The target was a DUF6908 domain-containing protein, and the sequence used may represent a single domain of it.

Target sequence: MANIYSRIYKKLEGLGVMDVTESVHLKSQGFMDLVIERLQENHYSLTHYFEQNGDLCPDPDMTIKIVPEMKIAEALTYQDQFCYRVVYPDLEHVNIKAKKELNAFLDQWLSNLKEQGFTWYKVPR

The site was a surface of β-strands and their adjoining loops, and the binder was a 118-residue nanobody (VHH). Residues are numbered sequentially along each chain, not by an antibody scheme. All structures and all verdicts on binding came from computation, and none was measured.

Starting nanobody: QVQLVESGGGLVQAGGSLRLSCAASRSISNLLIMGWYRQAPGKQRELVADIFLNYLATYADSVKGRFTIARDNAKNTAYLQMNSLKPEDTAVYYCNALNLTPNREVLWGQGTQVTVSS

Computed backbone of the complex, before any changes:
Amino acid sequence: MANIYSRIYKKLEGLGVMDVTESVHLKSQGFMDLVIERLQENHYSLTHYFEQNGDLCPDPDMTIKIVPEMKIAEALTYQDQFCYRVVYPDLEHVNIKAKKELNAFLDQWLSNLKEQGFTWYKVPR
Amino acid sequence: QVQLVESGGGLVQAGGSLRLSCAASRSISNLLIMGWYRQAPGKQRELVADIFLNYLATYADSVKGRFTIARDNAKNTAYLQMNSLKPEDTAVYYCNALNLTPNREVLWGQGTQVTVSS
Repeated sequence: MANIYSRIYKKLEGLGVMDVTESVHLKSQGFMDLVIERLQENHYSLTHYFEQNGDLCPDPDMTIKIVPEMKIAEALTYQDQFCYRVVYPDLEHVNIKAKKELNAFLDQWLSNLKEQGFTWYKVPR
Repeated sequence: QVQLVESGGGLVQAGGSLRLSCAASRSISNLLIMGWYRQAPGKQRELVADIFLNYLATYADSVKGRFTIARDNAKNTAYLQMNSLKPEDTAVYYCNALNLTPNREVLWGQGTQVTVSS
């Protein structure tokens, strides 16, 4: 059975995340846009937006760390309009429940995005 | 506001060594990633080394075996020991950090010049 972190990496690779140099807009008919942003080398955000009262609201936004040498990736944060969750609240601690839940969510979310047929469209910063 | 301050750059002869330091202007325990990028004239900025938490270091292939990154968590300070320096290492070195709490923020220093003479 494949390691969840290796599955996440493979799904990110398939979506083209590692090719993003600044940001890119991914589009698919009938679904909210997905924005991929490179925060720094090997660190990305994925953000799904919906419109509420004329404003674009992220739901969710996730920060992701890549370890290319090991071909793994993991979620670091999750944010929506209700909560902000972190896997590593400081340098000495890991929130084990958040680590498990956020990576399971990310793994499934990436599968959904692939099935929804997003079109990669590069948007300058 | 947190600022990153680099030190330790300068002019050095090929084969020599330098140690770069990068300190956060305030002591905060949530800089999960600290490290260095460099930019030589006419080239794009590239990752040199970073360290996740205290243990997972990443190095550019061109510096593996010559450079070592470490951090002192009590001081939120990262160090880059640069040995066996080559003229190709000449660049402005920028400290970088990722802060995730309370908000996601990418931090950059002002840069320090490293010049390696042949």

In the starting model, the binder's CDR3 lay across the strands, reaching from target Leu39, Gln40 and His43 to Tyr84 and Val86, and its Arg104 formed a salt bridge with target Asp61. CDR1 and CDR2 both met the target loop carrying Tyr88 and Leu91. From the binder's framework, Tyr37 and Leu47 lay against target Glu41, and Arg71 and Asn73 against target Leu91.

## Candidate 1: positions 32 and 100

With valine in place of Leu32 in CDR1 and asparagine in place of Leu100 in CDR3, predicted affinity decreased relative to the starting design. Leu32 had rested on target Tyr88, while Leu100 had covered target Leu76 and Thr77 and made a backbone hydrogen bond to target Tyr84. The candidate could not be placed reliably on the target, so its contacts were unknown. Both mutations removed nonpolar surface, a plausible cost, and neither was kept.

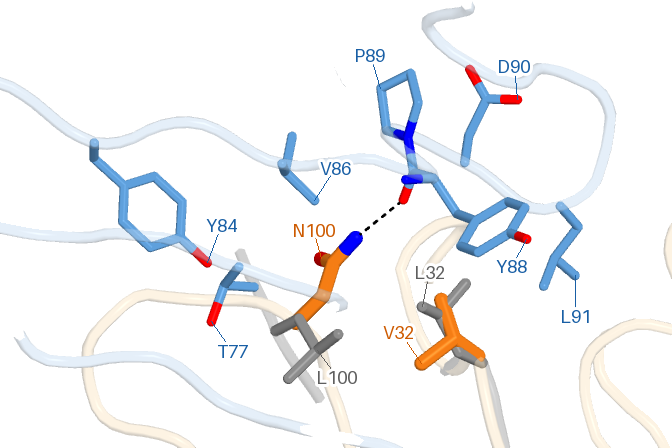
Valine in place of Leu32 and asparagine in place of Leu100 near target Thr77, Tyr84 and Tyr88, with old side chains gray, new ones orange and target residues blue. Dashes in these pictures mark polar contacts in a single prediction; the text follows the consensus of the predictions, so the two can differ.

## Candidate 2: position 97

Threonine in place of Ala97 in CDR3 was computed to be strongly favorable, giving a new best design so far. Either residue only grazed target Gln40, and the differences appeared elsewhere. Binder Leu98 gained packing against target Leu39 and Gln40, and binder Leu32 against target Asp90, although binder Leu56 left target Val67 and binder Arg104 lost a hydrogen bond to target Thr63. The β-branched threonine, which suits an extended backbone, may have helped by positioning its neighbor Leu98.

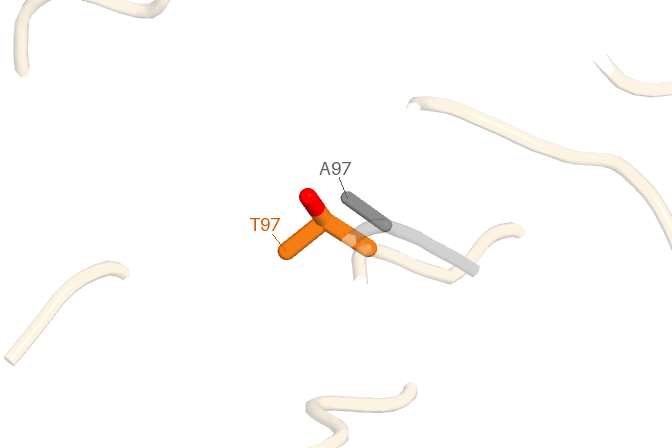
Threonine in place of Ala97, with no target residue near enough to be drawn.

## Candidate 3: positions 30 and 31

Proline in place of Asn30 and asparagine in place of Leu31, both in CDR1, had a large negative predicted effect and were set aside. Asn30 had made no lasting contact, and the proline only brushed target Pro89. Position 31 stayed at the fringe of target Leu91, while binder Leu32 lost its contact with target Asp90. Proline restricts the backbone and may have reshaped the loop, but these small contact changes did not explain the size of the drop.

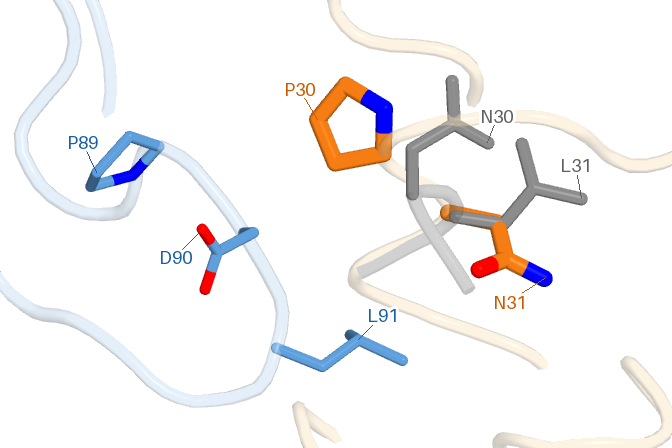
Proline in place of Asn30 and asparagine in place of Leu31, beside target Pro89, Asp90 and Leu91.

## Candidate 4: positions 52 and 102

A candidate with tyrosine in place of Phe52 in CDR2 and glycine in place of Pro102 in CDR3 greatly underperformed the best design so far in silico. Phe52 had touched target Lys65, Leu76 and Tyr88, and tyrosine kept only the first two. Pro102 had leaned on target Tyr84 and made a backbone hydrogen bond to target Gln79, whereas glycine held no steady contact. Binder Arg104 also lost a hydrogen bond to target Ser45, though binder Leu56 regained target Val67. A poorly accommodated hydroxyl, a more flexible CDR3 or both could have been responsible.

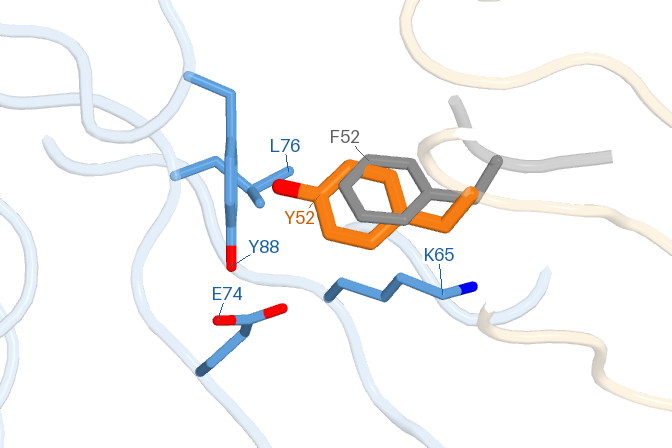
Tyrosine in place of Phe52, among target Lys65, Glu74, Leu76 and Tyr88.

## Candidate 5: positions 52 and 98

Glycine in place of Phe52, together with glutamate in place of Leu98, sharply decreased predicted affinity. No dependable model of the complex emerged. Glycine removed the ring that had met target Lys65, Leu76 and Tyr88, and glutamate put a charge where leucine had nestled against target Leu39, Gln40 and His43. Either could have disrupted nonpolar packing, and both were dropped.

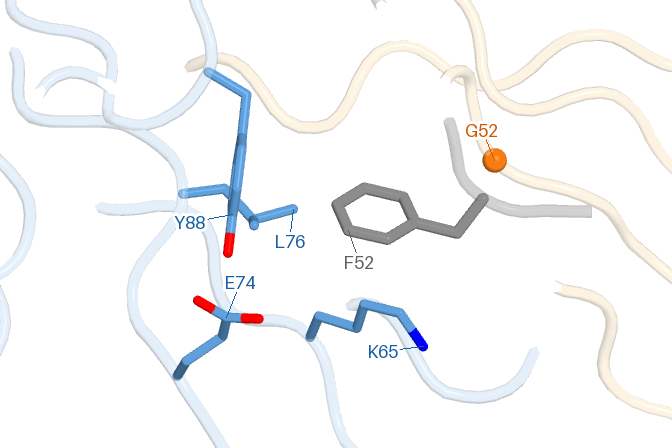
Glycine in place of Phe52, laid onto the earlier design's pose beside target Lys65, Glu74, Leu76 and Tyr88.

## Candidate 6: position 54

For isoleucine in place of Asn54 in CDR2, the predicted effect was negative, and the best design so far stood. The asparagine had made glancing contact with target Leu91, while the isoleucine found no consistent partner. In CDR3, binder Pro102 lost its backbone hydrogen bond to target Gln79. In this setting, the mutation seemed to add a hydrophobic side chain without burying it against the target.

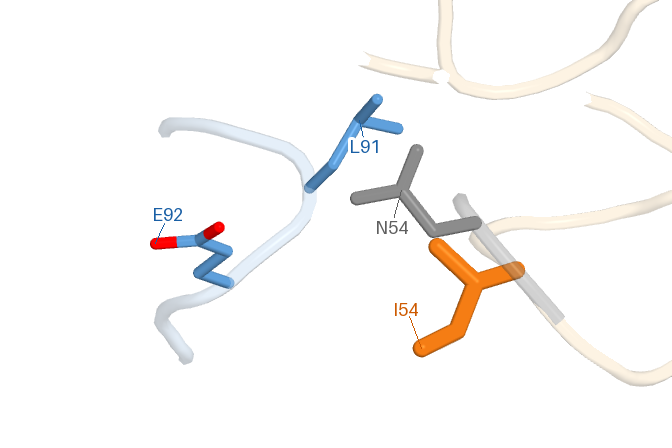
Isoleucine in place of Asn54, near target Leu91 and Glu92.

## Candidate 7: positions 52 and 100

The pairing of leucine in place of Phe52 with proline in place of Leu100 was computed to be highly unfavorable and was not kept. Its binding mode was too uncertain to give contacts. Leu100 had packed against target Thr63 and Leu76, with its backbone hydrogen-bonded to target Tyr84. Proline has a constrained backbone and no amide hydrogen, so it may have upset that arrangement, but its effect could not be separated from the loss of the ring at 52.

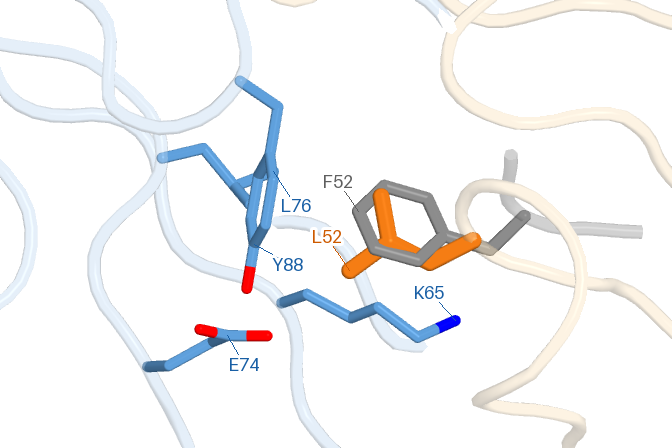
Leucine in place of Phe52, with target Lys65, Glu74, Leu76 and Tyr88.

## Candidate 8: positions 53 and 54

With serine in place of Leu53 and isoleucine in place of Asn54, predicted affinity increased, and both CDR2 mutations joined Thr97 in the best design so far. Leu53 had lain against target Tyr88 and Leu91. Serine kept the Tyr88 contact and hydrogen-bonded to the Leu91 backbone, while Ile54 formed a backbone-to-backbone hydrogen bond with Leu91 and packed against it and target Glu92.

In CDR1, Asn30 now met target Asp90, and Leu31 met target Tyr84 and Val86. Binder Leu32, Phe52 and Pro102 lost their respective links to target Asp90, Lys65 and Gln79. Since Ile54 alone had been unfavorable, the small serine probably let this turn approach the target loop closely enough for the isoleucine to engage.

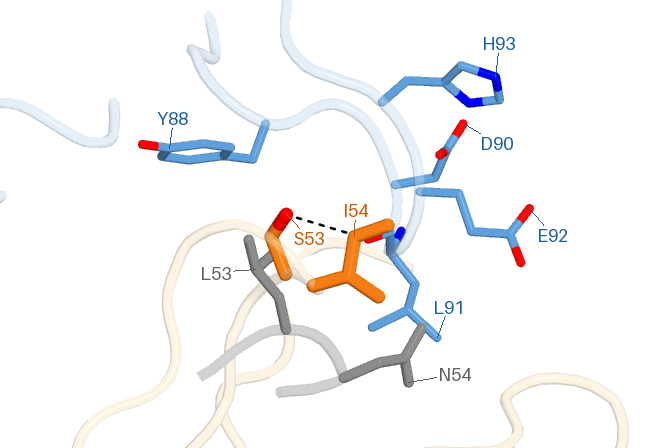
Serine in place of Leu53 and isoleucine in place of Asn54, beside target Tyr88, Leu91 and Glu92.

## Candidate 9: positions 59 and 98

Alanine in place of both Tyr59 in CDR2 and Leu98 in CDR3 had a strongly negative predicted effect. Position 59 was marginal to target Glu69 before and after. At 98, alanine still touched target Gln40 but no longer reached Leu39 or His43, and binder Ser53 traded its hydrogen bond to target Leu91 for simple packing. The shortened side chain at 98 was the likelier cause, although Tyr59 could have mattered within the nanobody itself. Both original residues stayed.

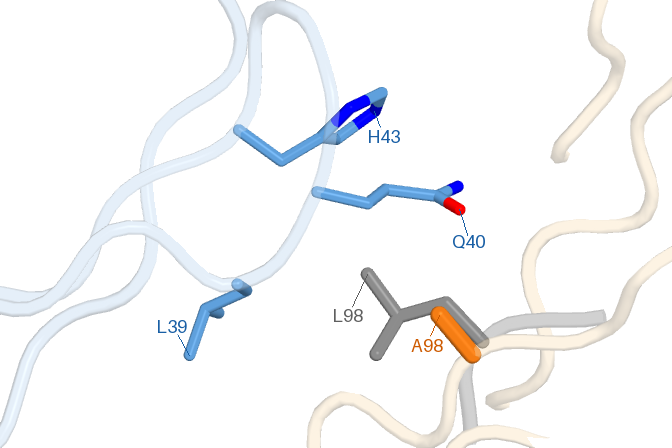
Alanine in place of Leu98, facing target Leu39, Gln40 and His43.

## Candidate 10: positions 31, 52 and 98

Carrying glutamate in place of Leu31, proline in place of Phe52 and alanine in place of Leu98, this candidate underperformed in silico by a wide margin and was discarded. Its position on the target was unresolved. The mutations removed a large hydrophobic side chain from each CDR: Leu31 had contacted target Tyr84 and Val86, Phe52 target Leu76 and Tyr88, and Leu98 target Leu39, Gln40 and His43. Their combined loss was a reasonable explanation, with no way to apportion it.

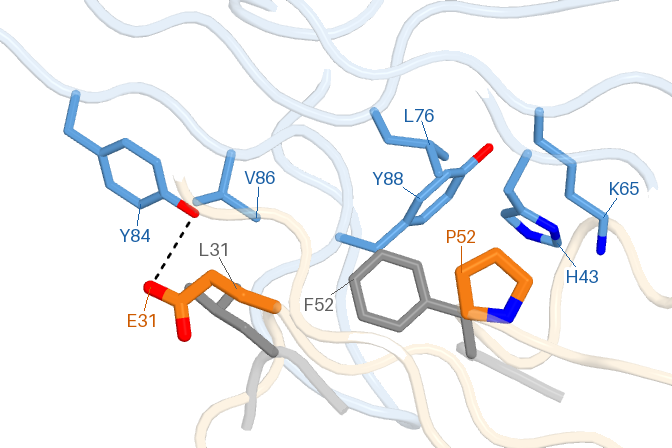
Proline in place of Phe52 and glutamate in place of Leu31, near target Leu76, Tyr84, Val86 and Tyr88.

## Candidate 11: positions 30, 31 and 52

Proline in place of Asn30, asparagine in place of Leu31 and leucine in place of Phe52 were together computed to be favorable, and all were carried forward. Pro30 maintained contact with target Asp90. Asn31 exchanged packing against target Tyr84 and Val86 for a hydrogen bond to Tyr84. Leu52 met target Leu76 and Tyr88 as phenylalanine had, and binder Pro102 gained packing against target Gln79.

The same CDR1 pair had been strongly unfavorable in candidate 3, so its value apparently depended on CDR2, through Ser53 and Ile54, the smaller Leu52, or all three. The result also cast suspicion on Pro100 in candidate 7, though the backgrounds differed.

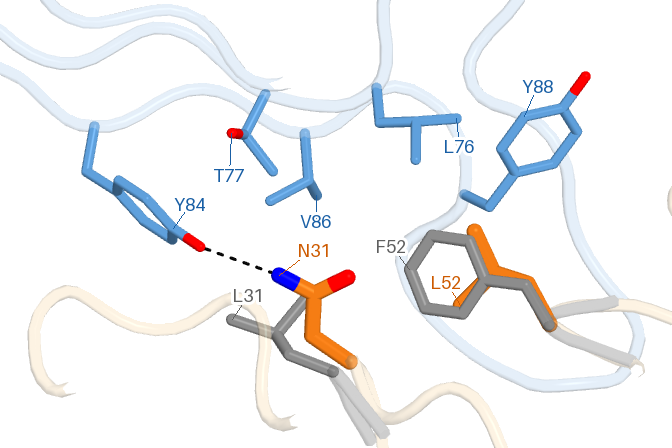
Asparagine in place of Leu31 and leucine in place of Phe52, near target Leu76, Tyr84, Val86 and Tyr88.

## Candidate 12: position 102

Arginine in place of Pro102 left predicted affinity essentially unchanged, so proline stayed. Arginine preserved this CDR3 position's packing against target Gln79 and added a hydrogen bond to it. That bond may have been offset by the cost of ordering a long side chain or by the loss of proline's rigidity.

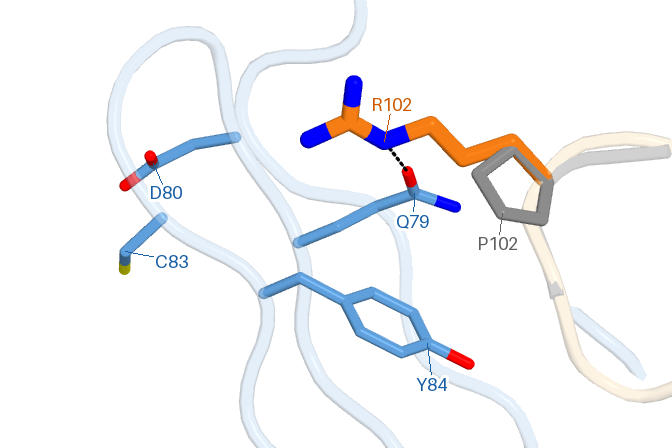
Arginine in place of Pro102, beside target Gln79, Asp80, Cys83 and Tyr84.

## Candidate 13: positions 53 and 55

When CDR2 carried phenylalanine in place of Ser53 and asparagine in place of Tyr55, predicted affinity decreased, and neither was retained. The phenylalanine spread over target Tyr88 and Leu91 through Val94, but lacked serine's hydrogen bond to the Leu91 backbone. Tyr55 had skimmed target Tyr88, Glu92 and His93, whereas asparagine made no stable contact. Binder Ile54, Leu56 and Thr58 lost packing against target Glu92, Glu74 and Lys65, respectively. The bulky ring may have gained its contacts at the expense of the rest of CDR2, though the change at 55 could also have contributed.

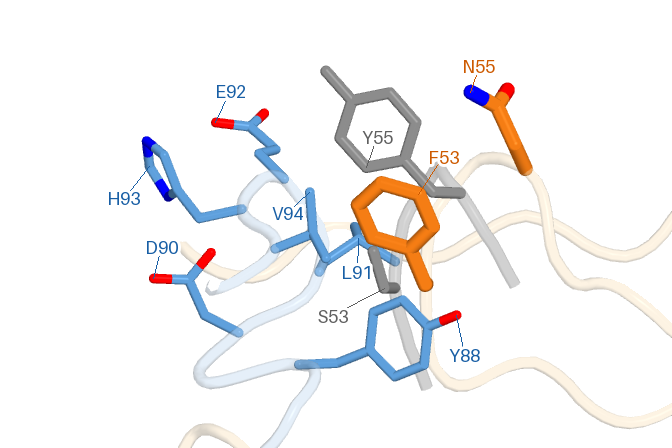
Phenylalanine in place of Ser53 and asparagine in place of Tyr55, along target Tyr88 and Asp90 through Val94.

## Candidate 14: positions 56 and 98

Tyrosine in place of Leu56 in CDR2 and phenylalanine in place of Leu98 in CDR3 had a large negative predicted effect, leaving the best design so far unchanged. Tyr56 retained target Lys65, Glu74 and Tyr88 and added a hydrogen bond to Glu74, while Phe98 retained target Leu39, Gln40 and His43. However, binder Leu52 lost target Leu76, and binder Ser53 lost both target Tyr88 and its hydrogen bond to target Leu91, now merely resting against the latter. One or both larger rings may have pushed CDR2 out of its close fit.

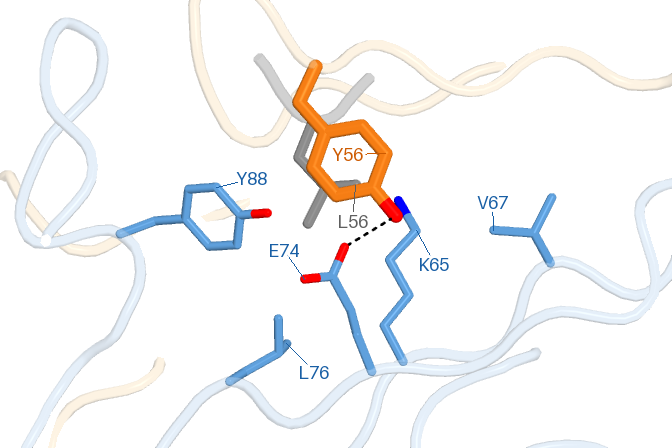
Tyrosine in place of Leu56, among target Lys65, Val67, Glu74, Leu76 and Tyr88.

## Candidate 15: positions 33, 55 and 58

With threonine in place of Ile33 in CDR1, plus histidine in place of Tyr55 and leucine in place of Thr58 in CDR2, the candidate underperformed in silico. Thr33 stayed against target His43 and added a hydrogen bond to it, while His55 lacked tyrosine's faint contacts with the target loop. Leu58 still touched target Lys65 and reached Val67, but gave up threonine's hydrogen bond to Lys65. Binder Leu56 also lost target Glu74, and binder Leu100 lost target Thr77. Depriving the lysine of a polar partner was one possible cause, but no mutation was tested alone.

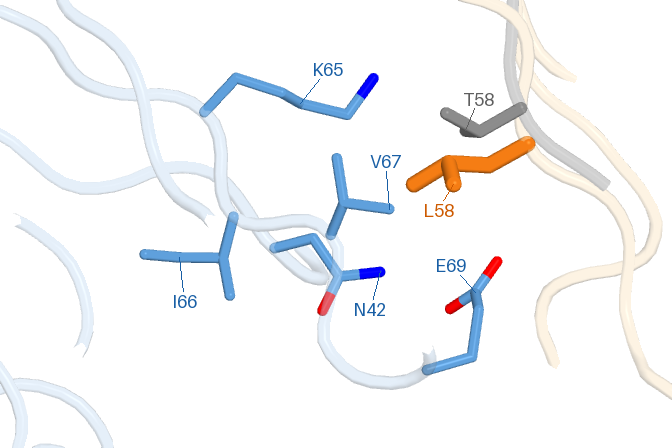
Leucine in place of Thr58, near target Asn42, Lys65, Val67 and Glu69.

## The resulting design

Candidate 11 was the overall best, far outperforming the starting nanobody in silico with a confidently predicted interface. It differed from the start by Pro30, Asn31, Leu52, Ser53, Ile54 and Thr97.

Final nanobody: QVQLVESGGGLVQAGGSLRLSCAASRSISPNLIMGWYRQAPGKQRELVADILSIYLATYADSVKGRFTIARDNAKNTAYLQMNSLKPEDTAVYYCNTLNLTPNREVLWGQGTQVTVSS

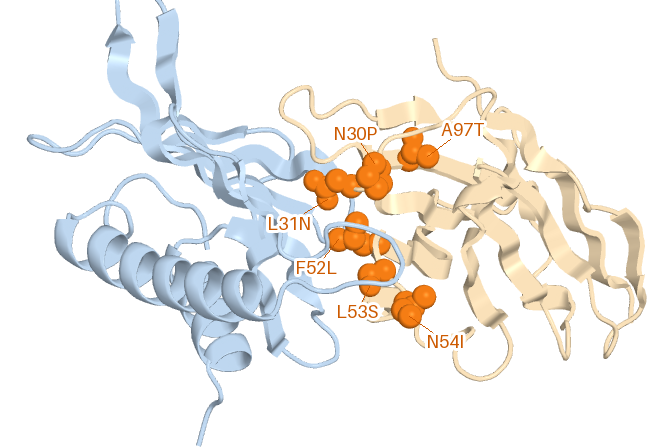
The whole final complex, with the target pale blue, the binder pale orange and the side chains that differ from the start as orange spheres.

## What the predictions favored

On the target's strands, the predictions favored medium-sized hydrophobic side chains: binder Leu98 against target Leu39, Gln40 and His43, binder Leu100 against target Thr63, Leu76 and Thr77, and leucine or phenylalanine at 52 against target Leu76 and the loop residue Tyr88. Threonine at 97 gave a large predicted gain while hardly touching the target.

At the loop around target Leu91, they favored a small hydrogen-bonding residue at 53 paired with isoleucine at 54. Binder Pro30 and Asn31, facing target Asp90 and Tyr84, were favorable only alongside the altered CDR2. The final model also gave the target's polar residues matching partners, none tested in isolation: binder Asp50 and Thr58 for target Lys65, binder Arg104 for target Asp61, and binder Asn96 for target Gln40.

The predictions disfavored candidates that shrank, charged or enlarged Leu98, put asparagine or proline at 100, put glycine, proline or tyrosine at 52, or added aromatic bulk at 53 or 56. Each of those mutations came with others, so the individual warnings are inferences. Extra contacts at one position did not raise predicted affinity when they came with a looser CDR2 fit and the loss of the hydrogen bond from binder Ser53 to the backbone of target Leu91.